Scientist: The target is the E3 ubiquitin-protein ligase RKP from Arabidopsis thaliana: KLHGDLDVSVSQREGISVVHHGVGPPIVGLEEFSICGDIRIVKPPLVLESLALFSSARANACIWKGKWMYEVALETSGIQQLGWATLACPFTDQKGVGDADDSYAFDGRRVSKWNKEAEPYGQSWVAGDVIGCCIDLNCDEIYFYRNGVSLGAAFTGIRKLGPGFGYYPAISLSQGERCELNFGAYPF

The starting nanobody, numbered sequentially along its chain, is: QVQLQESGGGLVQAGGSLRLSCTTSGWNFVHYAFSWFRQAPGEEREFVGAISWSGGETDYADSVKGRFTISRDNAKNTFYLQMNSLKTEDTAVYYCAADRSLEYTSPSEYDYWGQGTQVTVSS

The two are predicted to dock like this:
Amino acid sequence: KLHGDLDVSVSQREGISVVHHGVGPPIVGLEEFSICGDIRIVKPPLVLESLALFSSARANACIWKGKWMYEVALETSGIQQLGWATLACPFTDQKGVGDADDSYAFDGRRVSKWNKEAEPYGQSWVAGDVIGCCIDLNCDEIYFYRNGVSLGAAFTGIRKLGPGFGYYPAISLSQGERCELNFGAYPF
Amino acid sequence: QVQLQESGGGLVQAGGSLRLSCTTSGWNFVHYAFSWFRQAPGEEREFVGAISWSGGETDYADSVKGRFTISRDNAKNTFYLQMNSLKTEDTAVYYCAADRSLEYTSPSEYDYWGQGTQVTVSS
């Protein structure tokens, strides 16, 4: 019913956003020119499908302080790695969100959380589920929701970053996986 | 550049044993399920066995159950096939294969393959 109550407010200025807790454009979308792999993008709404064996993308906004949430509506239920990554986090055909120490992911197909290594976490997901991806830099935590229900803290003690060097919403998709992203353009 | 490299094949008498290794390079090894397939001349590749990404689940073709054991060593990025009580019908080229998908027995479902290693079982 009601899910997480966490959003980030954004201050706007001529296509460059300066938020008091992050940096990004007025309306958050994907950073399309840095996509690793091959992702088909449909707008609106923002729907992604991986055409390569493994693809990764970041939003075009980040935060270094406060709380932020985005949602992923799953259209398929296979392997996806949903979470948060720094700008410096390398994405390759073998590495995505959660594979390096400066990225963090939930994967409900394998029911695991990823930060270099896998650990059991969360619940299995199915097509139609809405996954809330949350970061709380006041408490240095990352946590996830499934259909409005908290799955608990996935990561604690996450590394804080300075202004302009924050965490980006980031996802990785196995071939054929599809999802719809909501960075706050419509109600959670 | 990702690669799978089989080793350990050779000639062995029936009733004997061999251990095949599949070494990976360039891989994020912990994300993948691994399988062994084999192909005798003039035949299609057939499933031998698989091990899940976590190592907690294995599956074997009926023809090898009880004789073959699959294991993985994430620290060494290596996947093994221990073959015991070998029979002449086990003669084939053995291939290791990898996929992010969790459980497939069809060769067409695998994204990555090794070059193969010959196992010949003499009577």

Colleague: Every structure here is a computed model of the complex, and every binding outcome is predicted rather than measured.

Scientist: The first round is W27F, in the binder's CDR1. What does the tryptophan touch, and how does the substitution fare?

Colleague: It only grazes target Q94. W27F comes out ahead in the prediction and becomes the parent, the design that further substitutions build on. Phenylalanine grazes Q94 too, while binder L102 loses its contact with target R109. The contacts don't explain the gain, though the smaller ring may sit better within the loop.

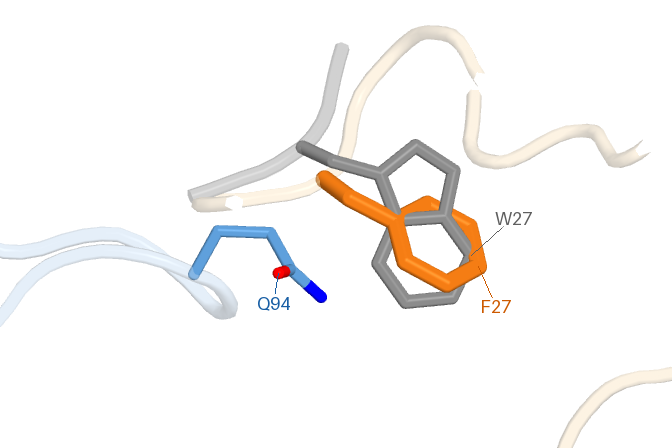
W27F beside target Q94, with the old side chain in gray, the new one in orange and the target in blue. Only one of the repeated predictions is pictured each time, with dashes for its possible hydrogen bonds; a bond that most other predictions lack is treated as absent in the text.

Scientist: What about W53M, in CDR2? That tryptophan rests against target R110, W114 and A118.

Colleague: The prediction puts it far behind the parent, so W53 stays. The variant has no reliable placement on the target, which leaves no new contacts to interpret. A thin, flexible methionine probably cannot replace a broad ring lying against arginine and tryptophan side chains.

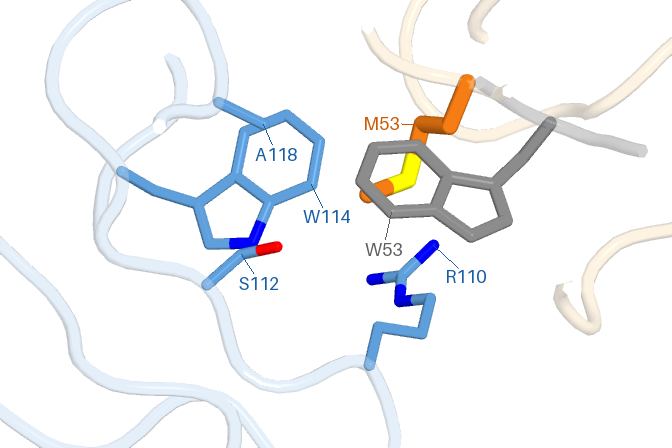
W53M with target R110, S112, W114 and A118.

Scientist: And F27K, replacing the phenylalanine that brushes target Q94?

Colleague: It comes out far behind, without a dependable binding arrangement, and F27 is kept. So light a contact hardly explains so large a loss. My inference is that an aromatic ring here supports the shape of CDR1 in a way that a charged lysine cannot.

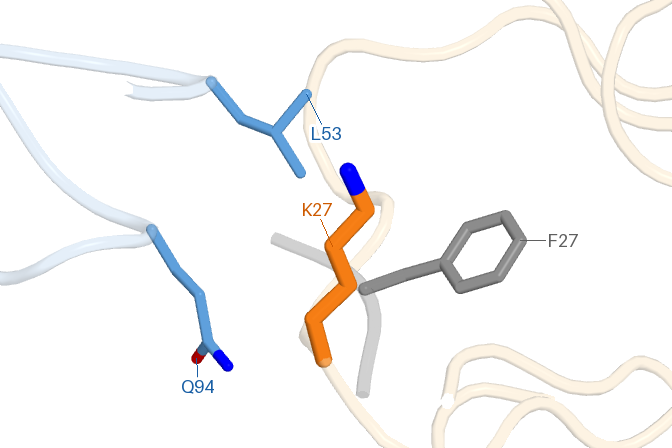
F27K with target L53 and Q94, the old binder superimposed on the new pose.

Scientist: The next round combines F27S with S101R in CDR3. What do the old residues contribute?

Colleague: F27 has its glancing contact with target Q94, and S101 has no consistent partner. The pair falls far behind in the prediction and is dropped. The modelled complex is too uncertain to read. Losing the ring could unsettle CDR1, or arginine could crowd the interface, but the effects can't be separated.

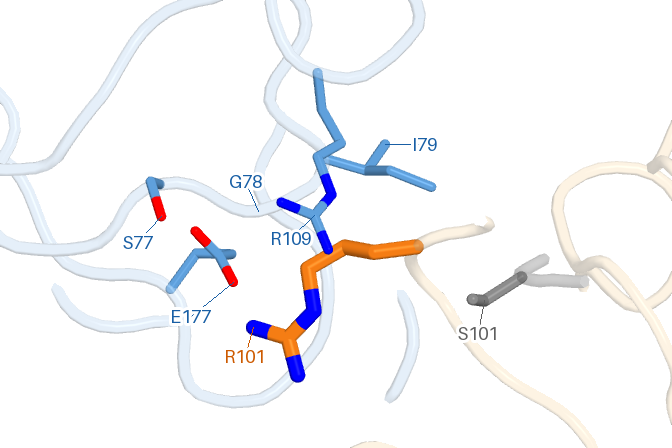
S101R with target S77, G78, I79, R109 and E177.

Scientist: Binder Y32, in CDR1, lies against target Q94 and hydrogen-bonds to it. What happens with Y32E?

Colleague: That variant lands far behind, with no trustworthy pose, so the parent stands. Glutamate likely lacks the reach and flat surface that tyrosine offers Q94, and its charge may be costly to bury.

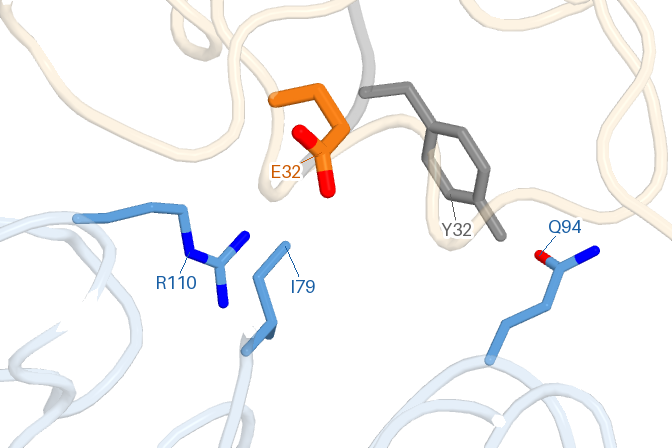
Y32E with target I79, Q94 and R110.

Scientist: How about H31W in CDR1 together with D111V in CDR3?

Colleague: H31 hydrogen-bonds to target D99 and R110, also bonds to R110 through its backbone, and nestles against both residues and W114. D111 rests on target L53. In the prediction this pair comes out far behind, and neither substitution is kept. No convincing complex emerges. I suspect tryptophan is too bulky for the histidine's polar niche, although the valine may contribute.

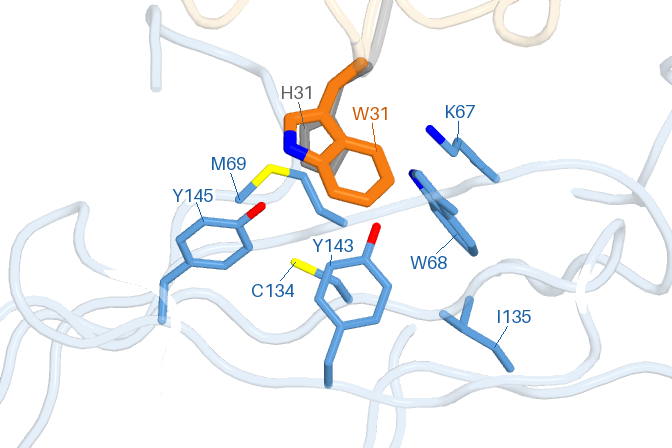
H31W with target residues including K67, W68, M69, Y143 and Y145, the old binder superimposed on the new pose.

Scientist: Next are S101G and L102Y, in CDR3. Neither old residue keeps a steady hold on the target in the parent.

Colleague: Together they come out ahead in the prediction, and both join F27 in the new parent. G101 lightly touches target I79 and R110. Y102 lies against I79 and R109 and hydrogen-bonds to the I79 backbone, while binder R100 gains a hydrogen bond to target Q81. Tyrosine supplies both a packing surface and a hydroxyl, and glycine may let the loop accommodate it, but the credit belongs to the pair.

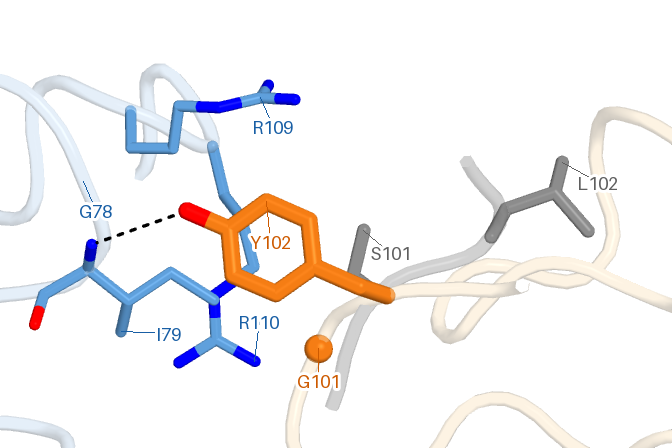
S101G and L102Y with target G78, I79, R109 and R110.

Scientist: What does G26Q do? That CDR1 glycine only skims target Q94.

Colleague: It comes out behind the parent, so glycine stays. Glutamine also just skims Q94. Binder F27 now settles against Q94, but framework residue V2 loses its contact there, and binder N28 loses its hydrogen bond to the Q94 backbone. Glycine may permit a loop shape that serves these neighbours better.

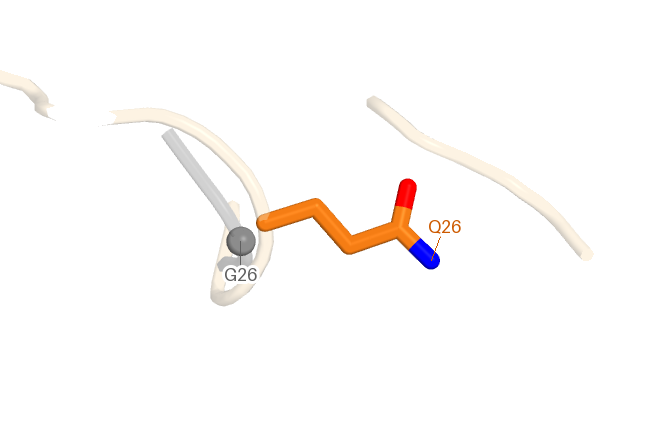
G26Q, with no target residue near enough to be drawn.

Scientist: Then N28S, also in CDR1. How does the asparagine sit?

Colleague: It lies against target Q94, hydrogen-bonding through its own backbone and to the backbone of Q94. Serine ends up behind in the prediction and is not carried forward. It preserves the hydrogen bonding but loses the packing, and binder Y102 no longer rests on target I79. Serine is probably too small to fill this spot.

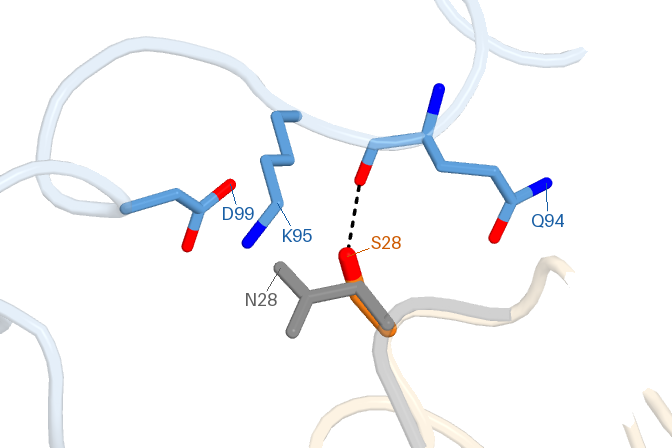
N28S with target Q94, K95 and D99.

Scientist: What about R100M, in CDR3?

Colleague: The arginine leans on target F54, hydrogen-bonds to Q81 and the Q94 backbone, and forms a salt bridge with D99. With methionine the design comes out behind, so R100 remains. M100 contacts F54 and I79, and binder N28 picks up a hydrogen bond to target D99, but the arginine's polar links are gone. Hydrophobic contact apparently doesn't make up for them.

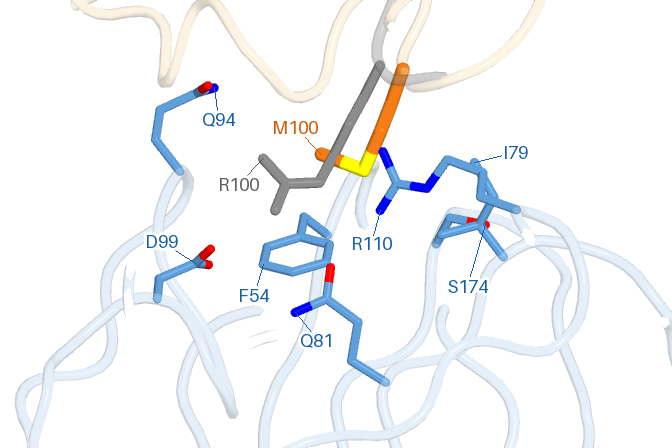
R100M with target residues including F54, I79, Q81, Q94 and D99.

Scientist: And N28D, at the asparagine that rests on and hydrogen-bonds to target Q94?

Colleague: The prediction places it ahead, and it becomes the parent. Aspartate keeps the packing and its own backbone's hydrogen bond to Q94, though not the bond to Q94's backbone. It also contacts target K95 and forms a salt bridge with it. Adding that charge pair at nearly the same size seems to outweigh the nearby negative charge of target D99 and the loss of binder Y102's contact with target R109.

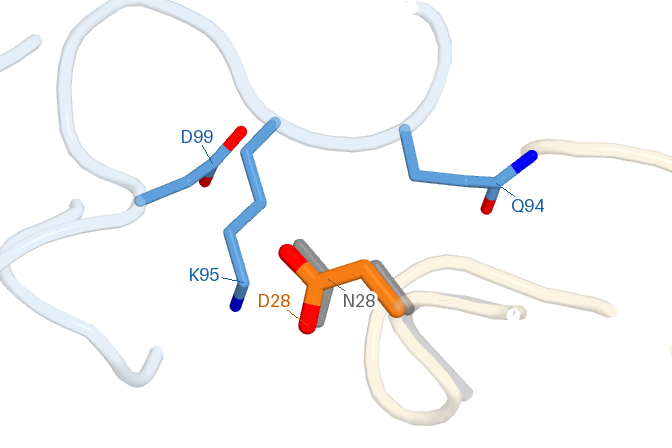
N28D with target Q94, K95 and D99.

Scientist: Now Y102I with D111W, both in CDR3. Y102 lies on target I79 and bonds to its backbone, and D111 touches target L53.

Colleague: This combination comes out far behind in the prediction and is set aside. I102 contacts target R109 but loses the hold on I79. W111 keeps L53 and adds packing and a hydrogen bond with target Q175. Meanwhile, binder V2 and V30 lose contact with target Q94 and W114, respectively. Removing the tyrosine's anchor may hurt, or the bulky tryptophan may shift the binder, or both.

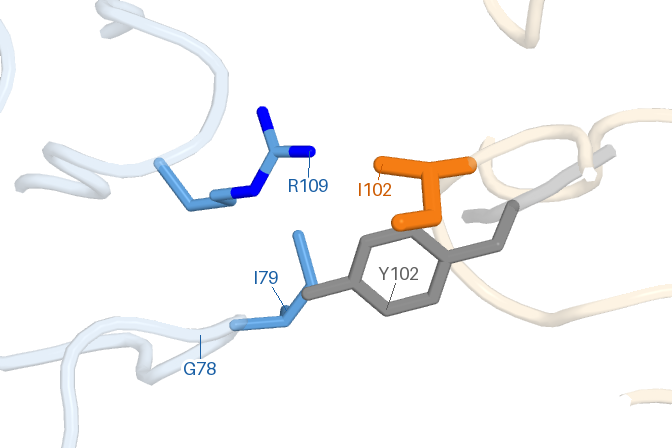
Y102I with target G78, I79 and R109.

Scientist: How does W53Y fare, where the CDR2 tryptophan covers target R110, W114 and A118?

Colleague: Far behind in the prediction, so the parent is unchanged. Tyrosine keeps R110 and W114 and hydrogen-bonds to target S112, but misses A118. Binder V30 also comes away from W114. Binder Y102 trades its bond to the target I79 backbone for packing and hydrogen bonding with R109, and binder R100 is no longer near the like charge of target R110. Taken with methionine, this suggests the patch needs tryptophan's full double ring.

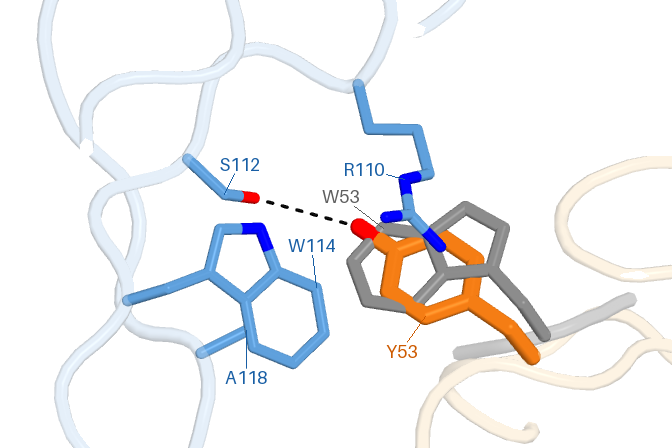
W53Y with target R110, S112, W114 and A118.

Scientist: What about D111W with Y112W? Both old CDR3 residues sit against target L53.

Colleague: The pair comes out behind, and neither is kept. Both tryptophans still touch L53. Binder Y102 regains target R109, while binder V2 loses target Q94. The larger rings find no new partners, so their bulk may simply disturb the fit. D111W never appears alone, so its own effect is uncertain.

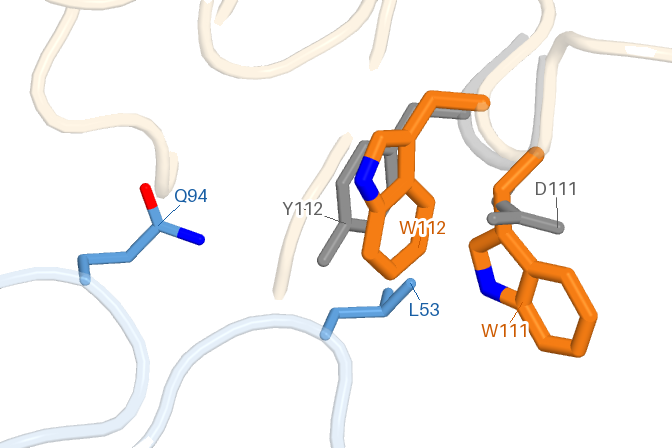
D111W and Y112W with target L53 and Q94.

Scientist: Which design is best overall?

Colleague: The one carrying W27F, N28D, S101G and L102Y. It comes out far ahead of the start in the prediction, with a confidently modelled interface. Its sequence is: QVQLQESGGGLVQAGGSLRLSCTTSGFDFVHYAFSWFRQAPGEEREFVGAISWSGGETDYADSVKGRFTISRDNAKNTFYLQMNSLKTEDTAVYYCAADRGYEYTSPSEYDYWGQGTQVTVSS

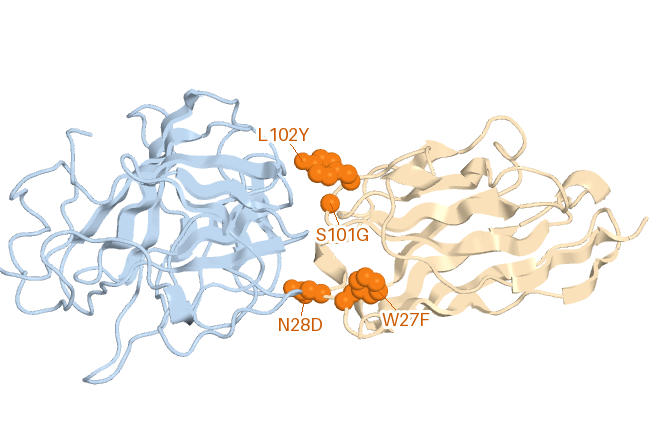
The whole final complex, with the target in pale blue, the binder in pale orange and the side chains that differ from the start as orange spheres.

Scientist: So what does this target want from a binder?

Colleague: The predictions favor a CDR1 that matches the target's polar loops. That means aspartate at binder position 28 for target Q94 and K95, histidine at 31 for D99, R110 and W114, and tyrosine at 32 for Q94. Glycine at 26 and phenylalanine at 27 are preferred too, probably for loop shape. In CDR2 they favor tryptophan at 53, spanning target R110, W114 and A118. In CDR3 they favor arginine at 100 for target F54, Q81, Q94 and D99, and the glycine and tyrosine pair at 101 and 102, reaching target I79. Binder V2, V30, D111 and Y112 add supporting contacts.

The predictions disfavor shrinking the binder's side chains at 28 or 53, putting a charge in place of the rings at 27 or 32, and trading the polar links of R100 for hydrophobic contact. Variants with tryptophan at 31, 111 or 112 also fall behind, although that evidence comes only from paired substitutions.